The target was a DUF2059 domain-containing protein from Prevotella, and the sequence used may be one domain of it.

Target sequence: MRYFFAPLLFCLLLIPTYSSAQNNDSLTISDKEYRAAVERLVMVSGGRKALETSYPLLMESLKKMCYYVPDEIMKQIEEKFRTVFFDNINELYVPVYKKYYTLEELKACADFYETPLGKKVAATTPLLTKDLFEASQEASKNIIKEVLKDLNLDEKESSEK

The site was a largely hydrophobic surface, formed by helices and an adjoining loop. The binder was a helical miniprotein of 63 residues.

Starting design: MQELLEEVEELIKSDKYSRDEKRTIVAMAIFIVQLANVIAGGNSLEAAQAVETLEKLMEEVDN

The binder met the site with its second helix. At one end, binder D20, R23 and T24 hydrogen-bonded to target Y68 or the backbone of M65. Further along, binder M28, F31, L35 and their neighbours rested on target L58, L62, F81 and F85.

All structures and outcomes here came from computed predictions, and no affinity was measured. Each candidate was built on, and compared with, the best design so far, called the baseline. Mutations always refer to the binder.

## Candidate 1: E7N+R23Q

E7N+R23Q ranked lower than the starting design. Binder R23 had hydrogen-bonded to the backbone of target M65 and lain against Y68, whereas the shorter glutamine only grazed Y68, and the binder shifted in the site. Position 7 made no lasting contact in either form, so losing the arginine was the likelier cause.

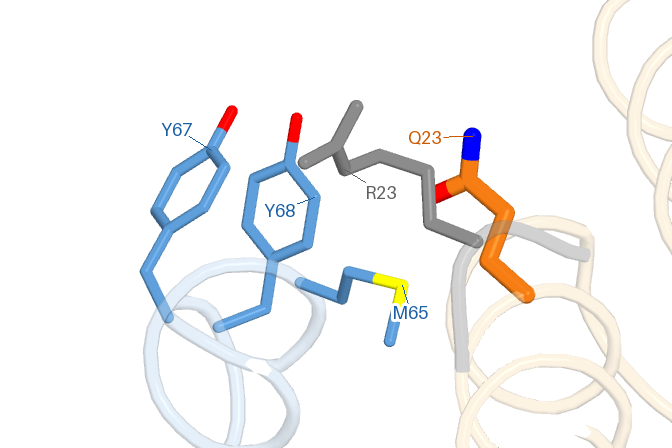
R23Q near target M65, Y67 and Y68, with the old side chain in gray, the new one in orange and target residues in blue. The close-ups each come from a single predicted structure, whose polar contacts are dashed; the text goes by what most predictions agree on, which may be fewer bonds.

## Candidate 2: A27L+M28S

A27L+M28S brought a large predicted loss, with no reliable placement of the binder. Binder A27 had sat against target M65, and M28 against L62 and F81. Leucine may have crowded the first spot while serine left the second unfilled, but the effects could not be separated.

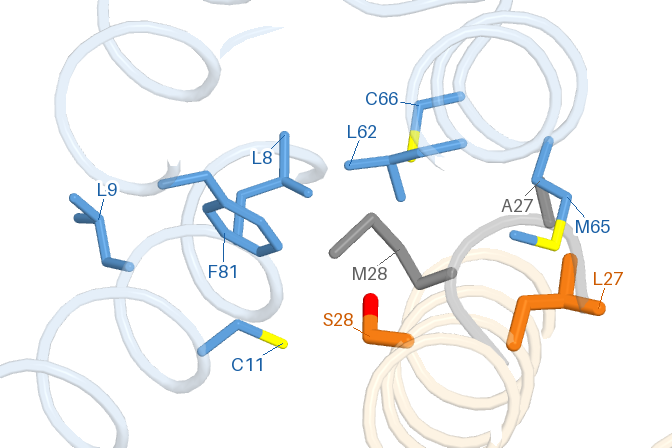
A27L+M28S, with target residues including L62, M65, C66 and F81.

## Candidate 3: I39A

I39A scored above the starting design and became the baseline. Alanine kept the isoleucine's contact with target F85, and its backbone gained a hydrogen bond to target Y93. Binder L35 also reached target Y55. Removing a bulky, branched side chain plausibly let this end of the helix settle closer.

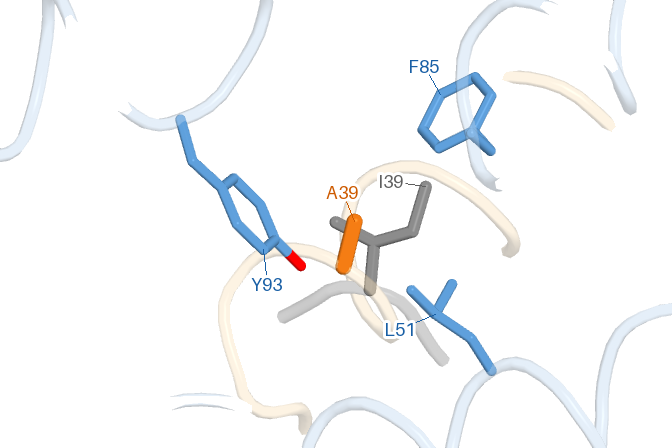
I39A beside target L51, F85 and Y93.

## Candidate 4: A27P+F31I

A27P+F31I ranked below the new baseline. Binder F31 had spanned target Y55, L58, M59, L62 and F81; isoleucine gave up Y55 and M59 while picking up M65. Proline added target C66 to its contacts, but binder D20 left Y68 and R23 lost its bond to M65. Either a smaller hydrophobic anchor or proline's strain on the helix could have been responsible.

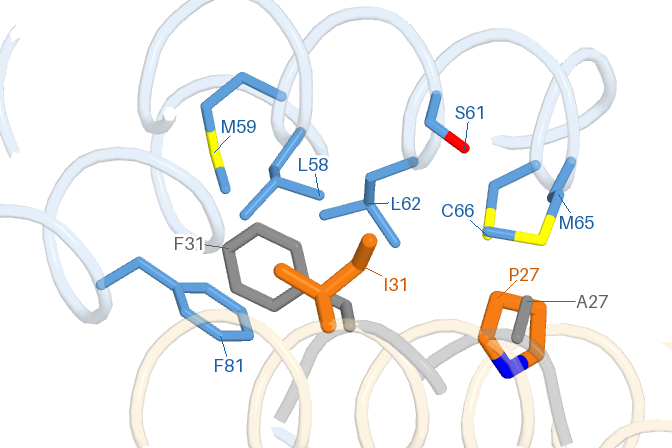
A27P+F31I among target L58, M59, L62, M65, C66 and F81.

## Candidate 5: E21M+R23E

E21M+R23E gave a predicted loss. Methionine traded the contact of binder E21 with target P7 for F4, F5 and L8. Glutamate at 23 still touched target Y68 but, unable to donate a hydrogen bond to a backbone carbonyl, lost the link to M65. The new hydrophobic contacts apparently did not compensate.

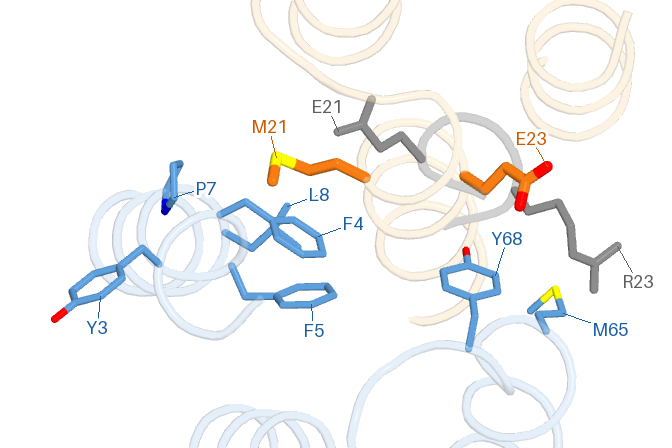
E21M+R23E near target F4, F5, P7, L8, M65 and Y68.

## Candidate 6: A27T

A27T alone scored below the baseline. Threonine touched target C66 as well as M65, yet binder R23 lost its hold on both M65 and Y68. A larger side chain here seemed to disturb the arginine one helical turn away.

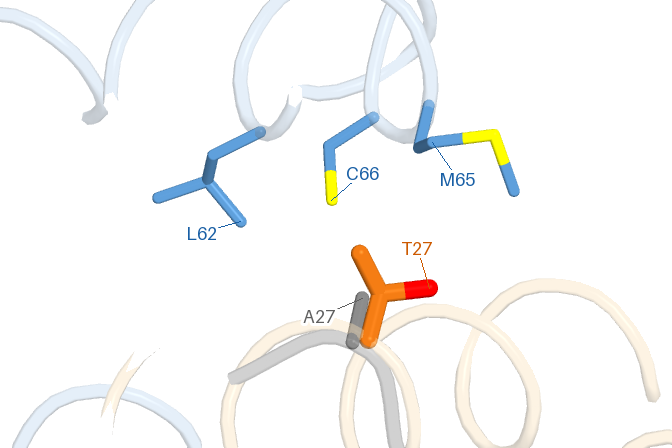
A27T beside target L62, M65 and C66.

## Candidate 7: L11I+R23M

L11I+R23M ranked lower. Isoleucine gave up the contact of binder L11 with target F10. Methionine preserved the arginine's packing against target Y68, but not its hydrogen bond to M65. A long hydrophobic chain thus appeared to do only part of the arginine's job, although L11I may have shared the blame.

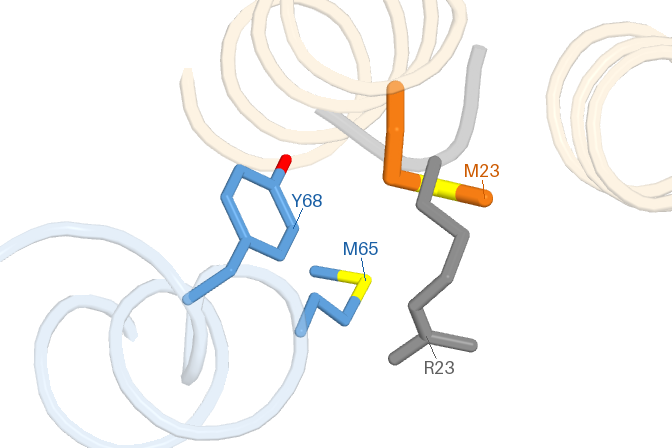
R23M beside target M65 and Y68.

## Candidate 8: T24V

T24V produced a large predicted loss. Binder T24 had hydrogen-bonded to target Y68 through both side chain and backbone. Valine touched C66 and Y68 but made neither bond, and binder R23 lost its bond to M65. Since valine resembles threonine with a methyl in place of the hydroxyl, that hydroxyl probably organized the local polar network.

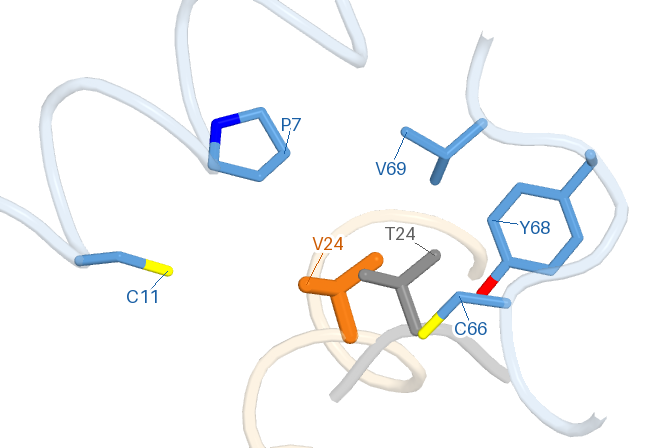
T24V near target C66, Y68 and V69.

## Candidate 9: M28L+L45E

M28L+L45E ranked level with the baseline and was not kept. Binder M28 had reached target C11, L62, I77 and F81, while leucine retained only L62. Glutamate at 45 met target F133, where the original leucine had no regular partner. The mutations may have been individually neutral or may have offset each other.

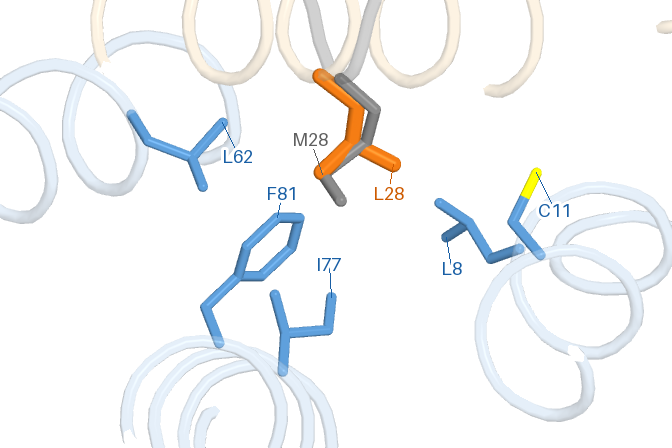
M28L among target C11, L62, I77 and F81.

## Candidate 10: I25E+L35S

I25E+L35S scored far below the baseline, and no dependable complex was predicted. Binder I25 had rested on target P7, and L35 on Y55, L58 and F85. Both mutations put polar groups against a nonpolar surface, probably sacrificing hydrophobic burial.

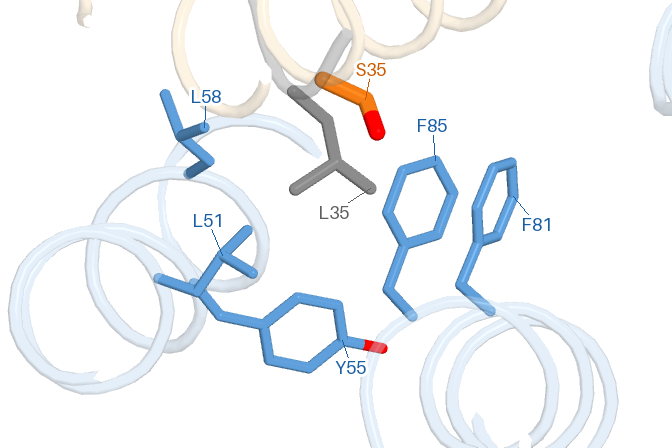
L35S, overlaid on the earlier design's pose, near target Y55, L58 and F85.

## Candidate 11: D20L+Q34R

D20L+Q34R yielded a predicted gain, and both mutations entered the baseline. The contacts did not explain it: binder position 20 kept its packing and backbone hydrogen bond with target Y68, and position 34 stayed on L58. Leucine may suit aromatic surroundings better than aspartate, but neither mutation was tested alone.

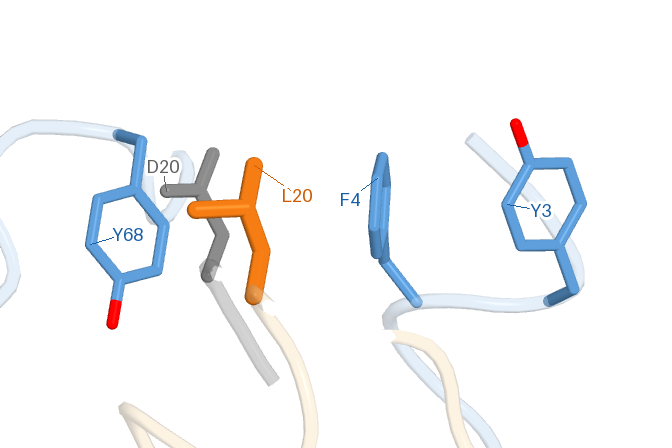
D20L near target Y3, F4 and Y68.

## Candidate 12: L35E+N43F

L35E+N43F ranked far lower, leaving the binder's position uncertain. Binder N43, in a loop, had only brushed target T129, whereas L35 lay against Y55, L58 and F85. A charge in that hydrophobic patch was the more plausible cause, consistent with the candidate carrying L35S.

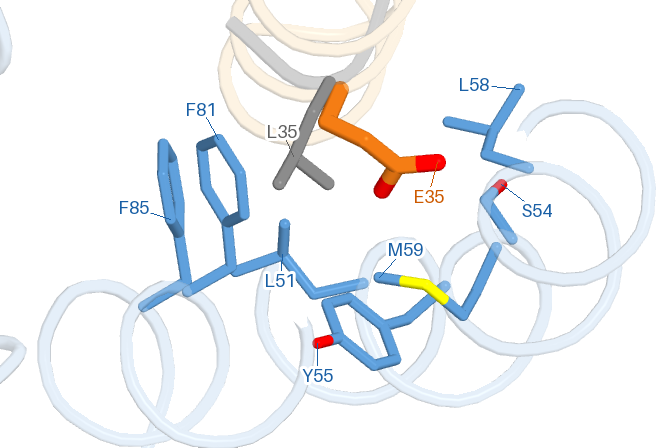
L35E, overlaid on the earlier design's pose, near target Y55, L58, F81 and F85.

## Candidate 13: M28L+I32V

M28L+I32V scored above the baseline and replaced it. Binder position 28 exchanged target L12 and F81 for C11 and L62 while keeping I77, and the smaller valine at 32 remained on F81. These neighbours on the helix may have fitted better together. M28L had brought no gain alongside L45E, but neither mutation could be credited alone.

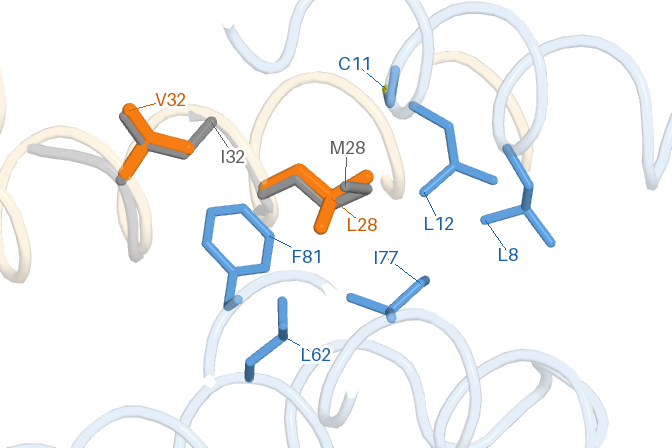
M28L+I32V among target C11, L12, L62, I77 and F81.

## Candidate 14: S18T

S18T left the ranking essentially unchanged and was not adopted. Neither serine nor threonine in this binder loop engaged the target consistently, so an extra methyl group presumably had little to act on.

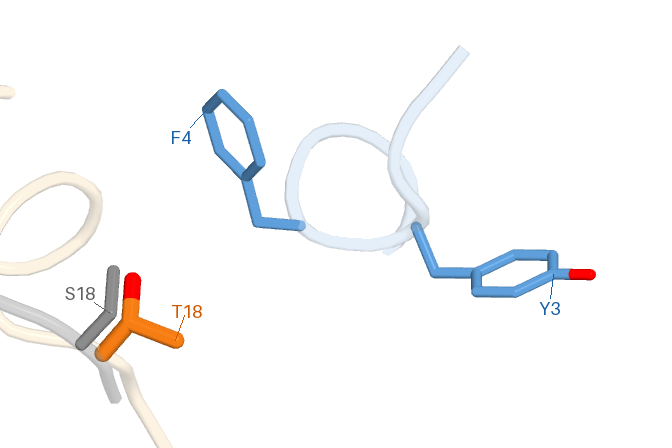
S18T with target Y3 and F4.

## Candidate 15: L28F+F31Y

L28F+F31Y led to a large predicted loss and no trustworthy pose. Binder L28 had fitted against target C11, L62 and I77, and F31 against L58, M59, L62 and F81. A bulky ring at 28, a buried hydroxyl at 31, or both may have been more than this surface could accommodate.

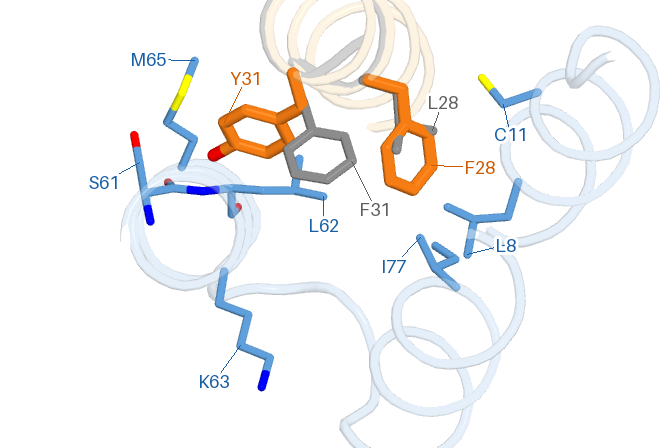
L28F+F31Y, overlaid on the earlier design's pose, near target C11, L62, M65 and I77.

## Candidate 16: K56R+L57M

K56R+L57M scored about the same as the baseline, which stayed in place. Both conservative mutations lay on the binder's third helix and made no persistent target contact before or after.

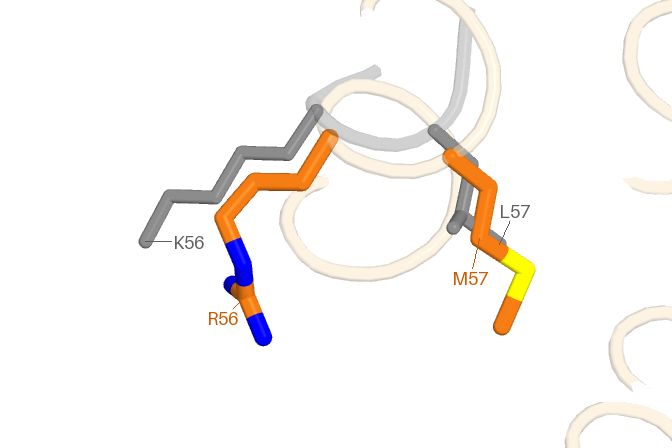
K56R+L57M, with no target residue close enough to be drawn.

## Candidate 17: L20M+A27E

With L20M+A27E, the design ranked lower. Methionine stayed on target Y68 but lost the leucine's contact with F4 and its backbone hydrogen bond to Y68. Glutamate at 27 reached target C66 as well as M65, bringing bulk and charge to a nonpolar spot. Either mutation could have contributed.

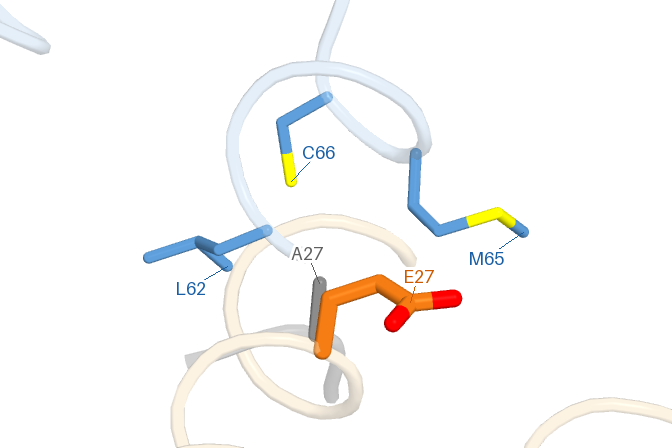
A27E beside target L62, M65 and C66.

## Candidate 18: K56R

K56R by itself brought no clear predicted change and was set aside. Arginine preserved the positive charge and, like lysine, stayed clear of the target.

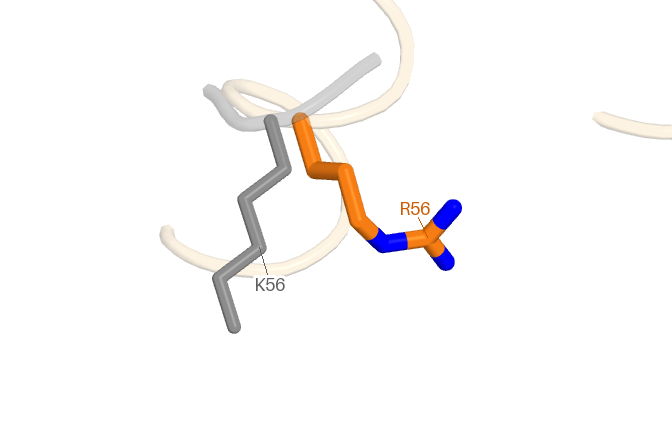
K56R, with no target residue near enough to be shown.

## Candidate 19: S18A+A27M

S18A+A27M scored below the baseline. Binder position 18 remained out of contact. Methionine at 27 extended from target M65 to C66, and binder R23 gained a hydrogen bond to Y68, yet the added contacts brought no benefit. Every candidate replacing A27 had ranked lower, whether the newcomer was polar or hydrophobic, which suggested a limit on size.

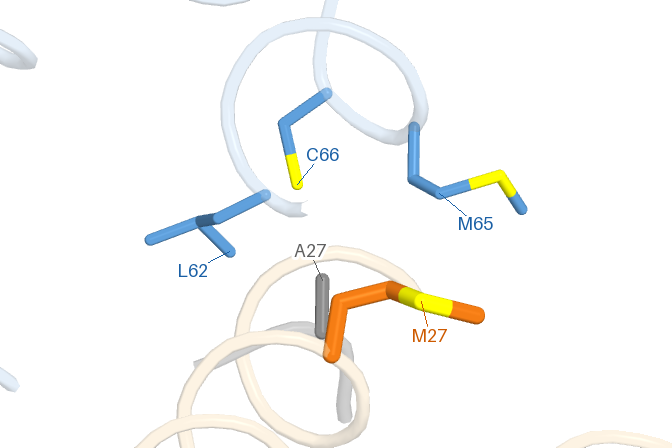
A27M beside target L62, M65 and C66.

## What the target wanted

Candidate 13 was the best design overall. It carried D20L+M28L+I32V+Q34R+I39A and ranked far higher than the start, with a confidently predicted interface.

Final design: MQELLEEVEELIKSDKYSRLEKRTIVALAIFVVRLANVAAGGNSLEAAQAVETLEKLMEEVDN

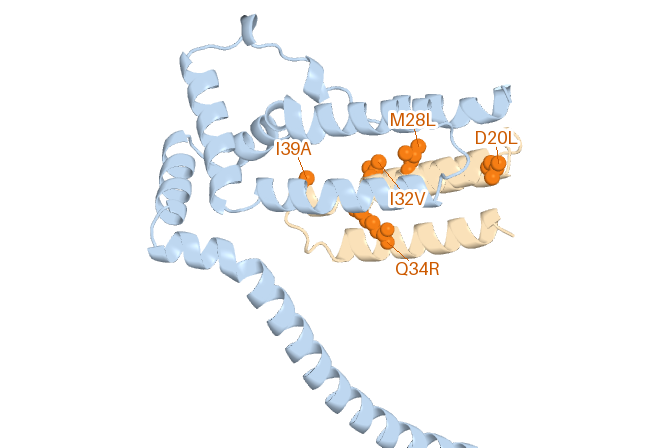
The whole final complex, with the target in pale blue, the binder in pale orange and side chains that differ from the start as orange spheres.

The predictions favored a helix with a closely fitted hydrophobic face. Binder L28, F31 and L35 formed its centre, covering target C11, Y55, L58, M59, L62, I77, F81 and F85. Binder L20, V32 and R34 accompanied gains, though only as members of pairs.

At one end, the predictions favored precise hydrogen bonding, from binder R23 to the backbone of target M65 and from the hydroxyl of binder T24 to target Y68. Small side chains were preferred at binder position 27, against target M65, and at 39, where alanine met target F85 and its backbone bonded to Y93.

The changes to avoid, by these predictions, were replacing R23 or T24, enlarging A27, and putting polar residues at 28 or 35. Candidates that altered F31 also ranked lower, always with a second mutation present. Conservative changes away from the interface, at 18, 56 and 57, offered no predicted gain.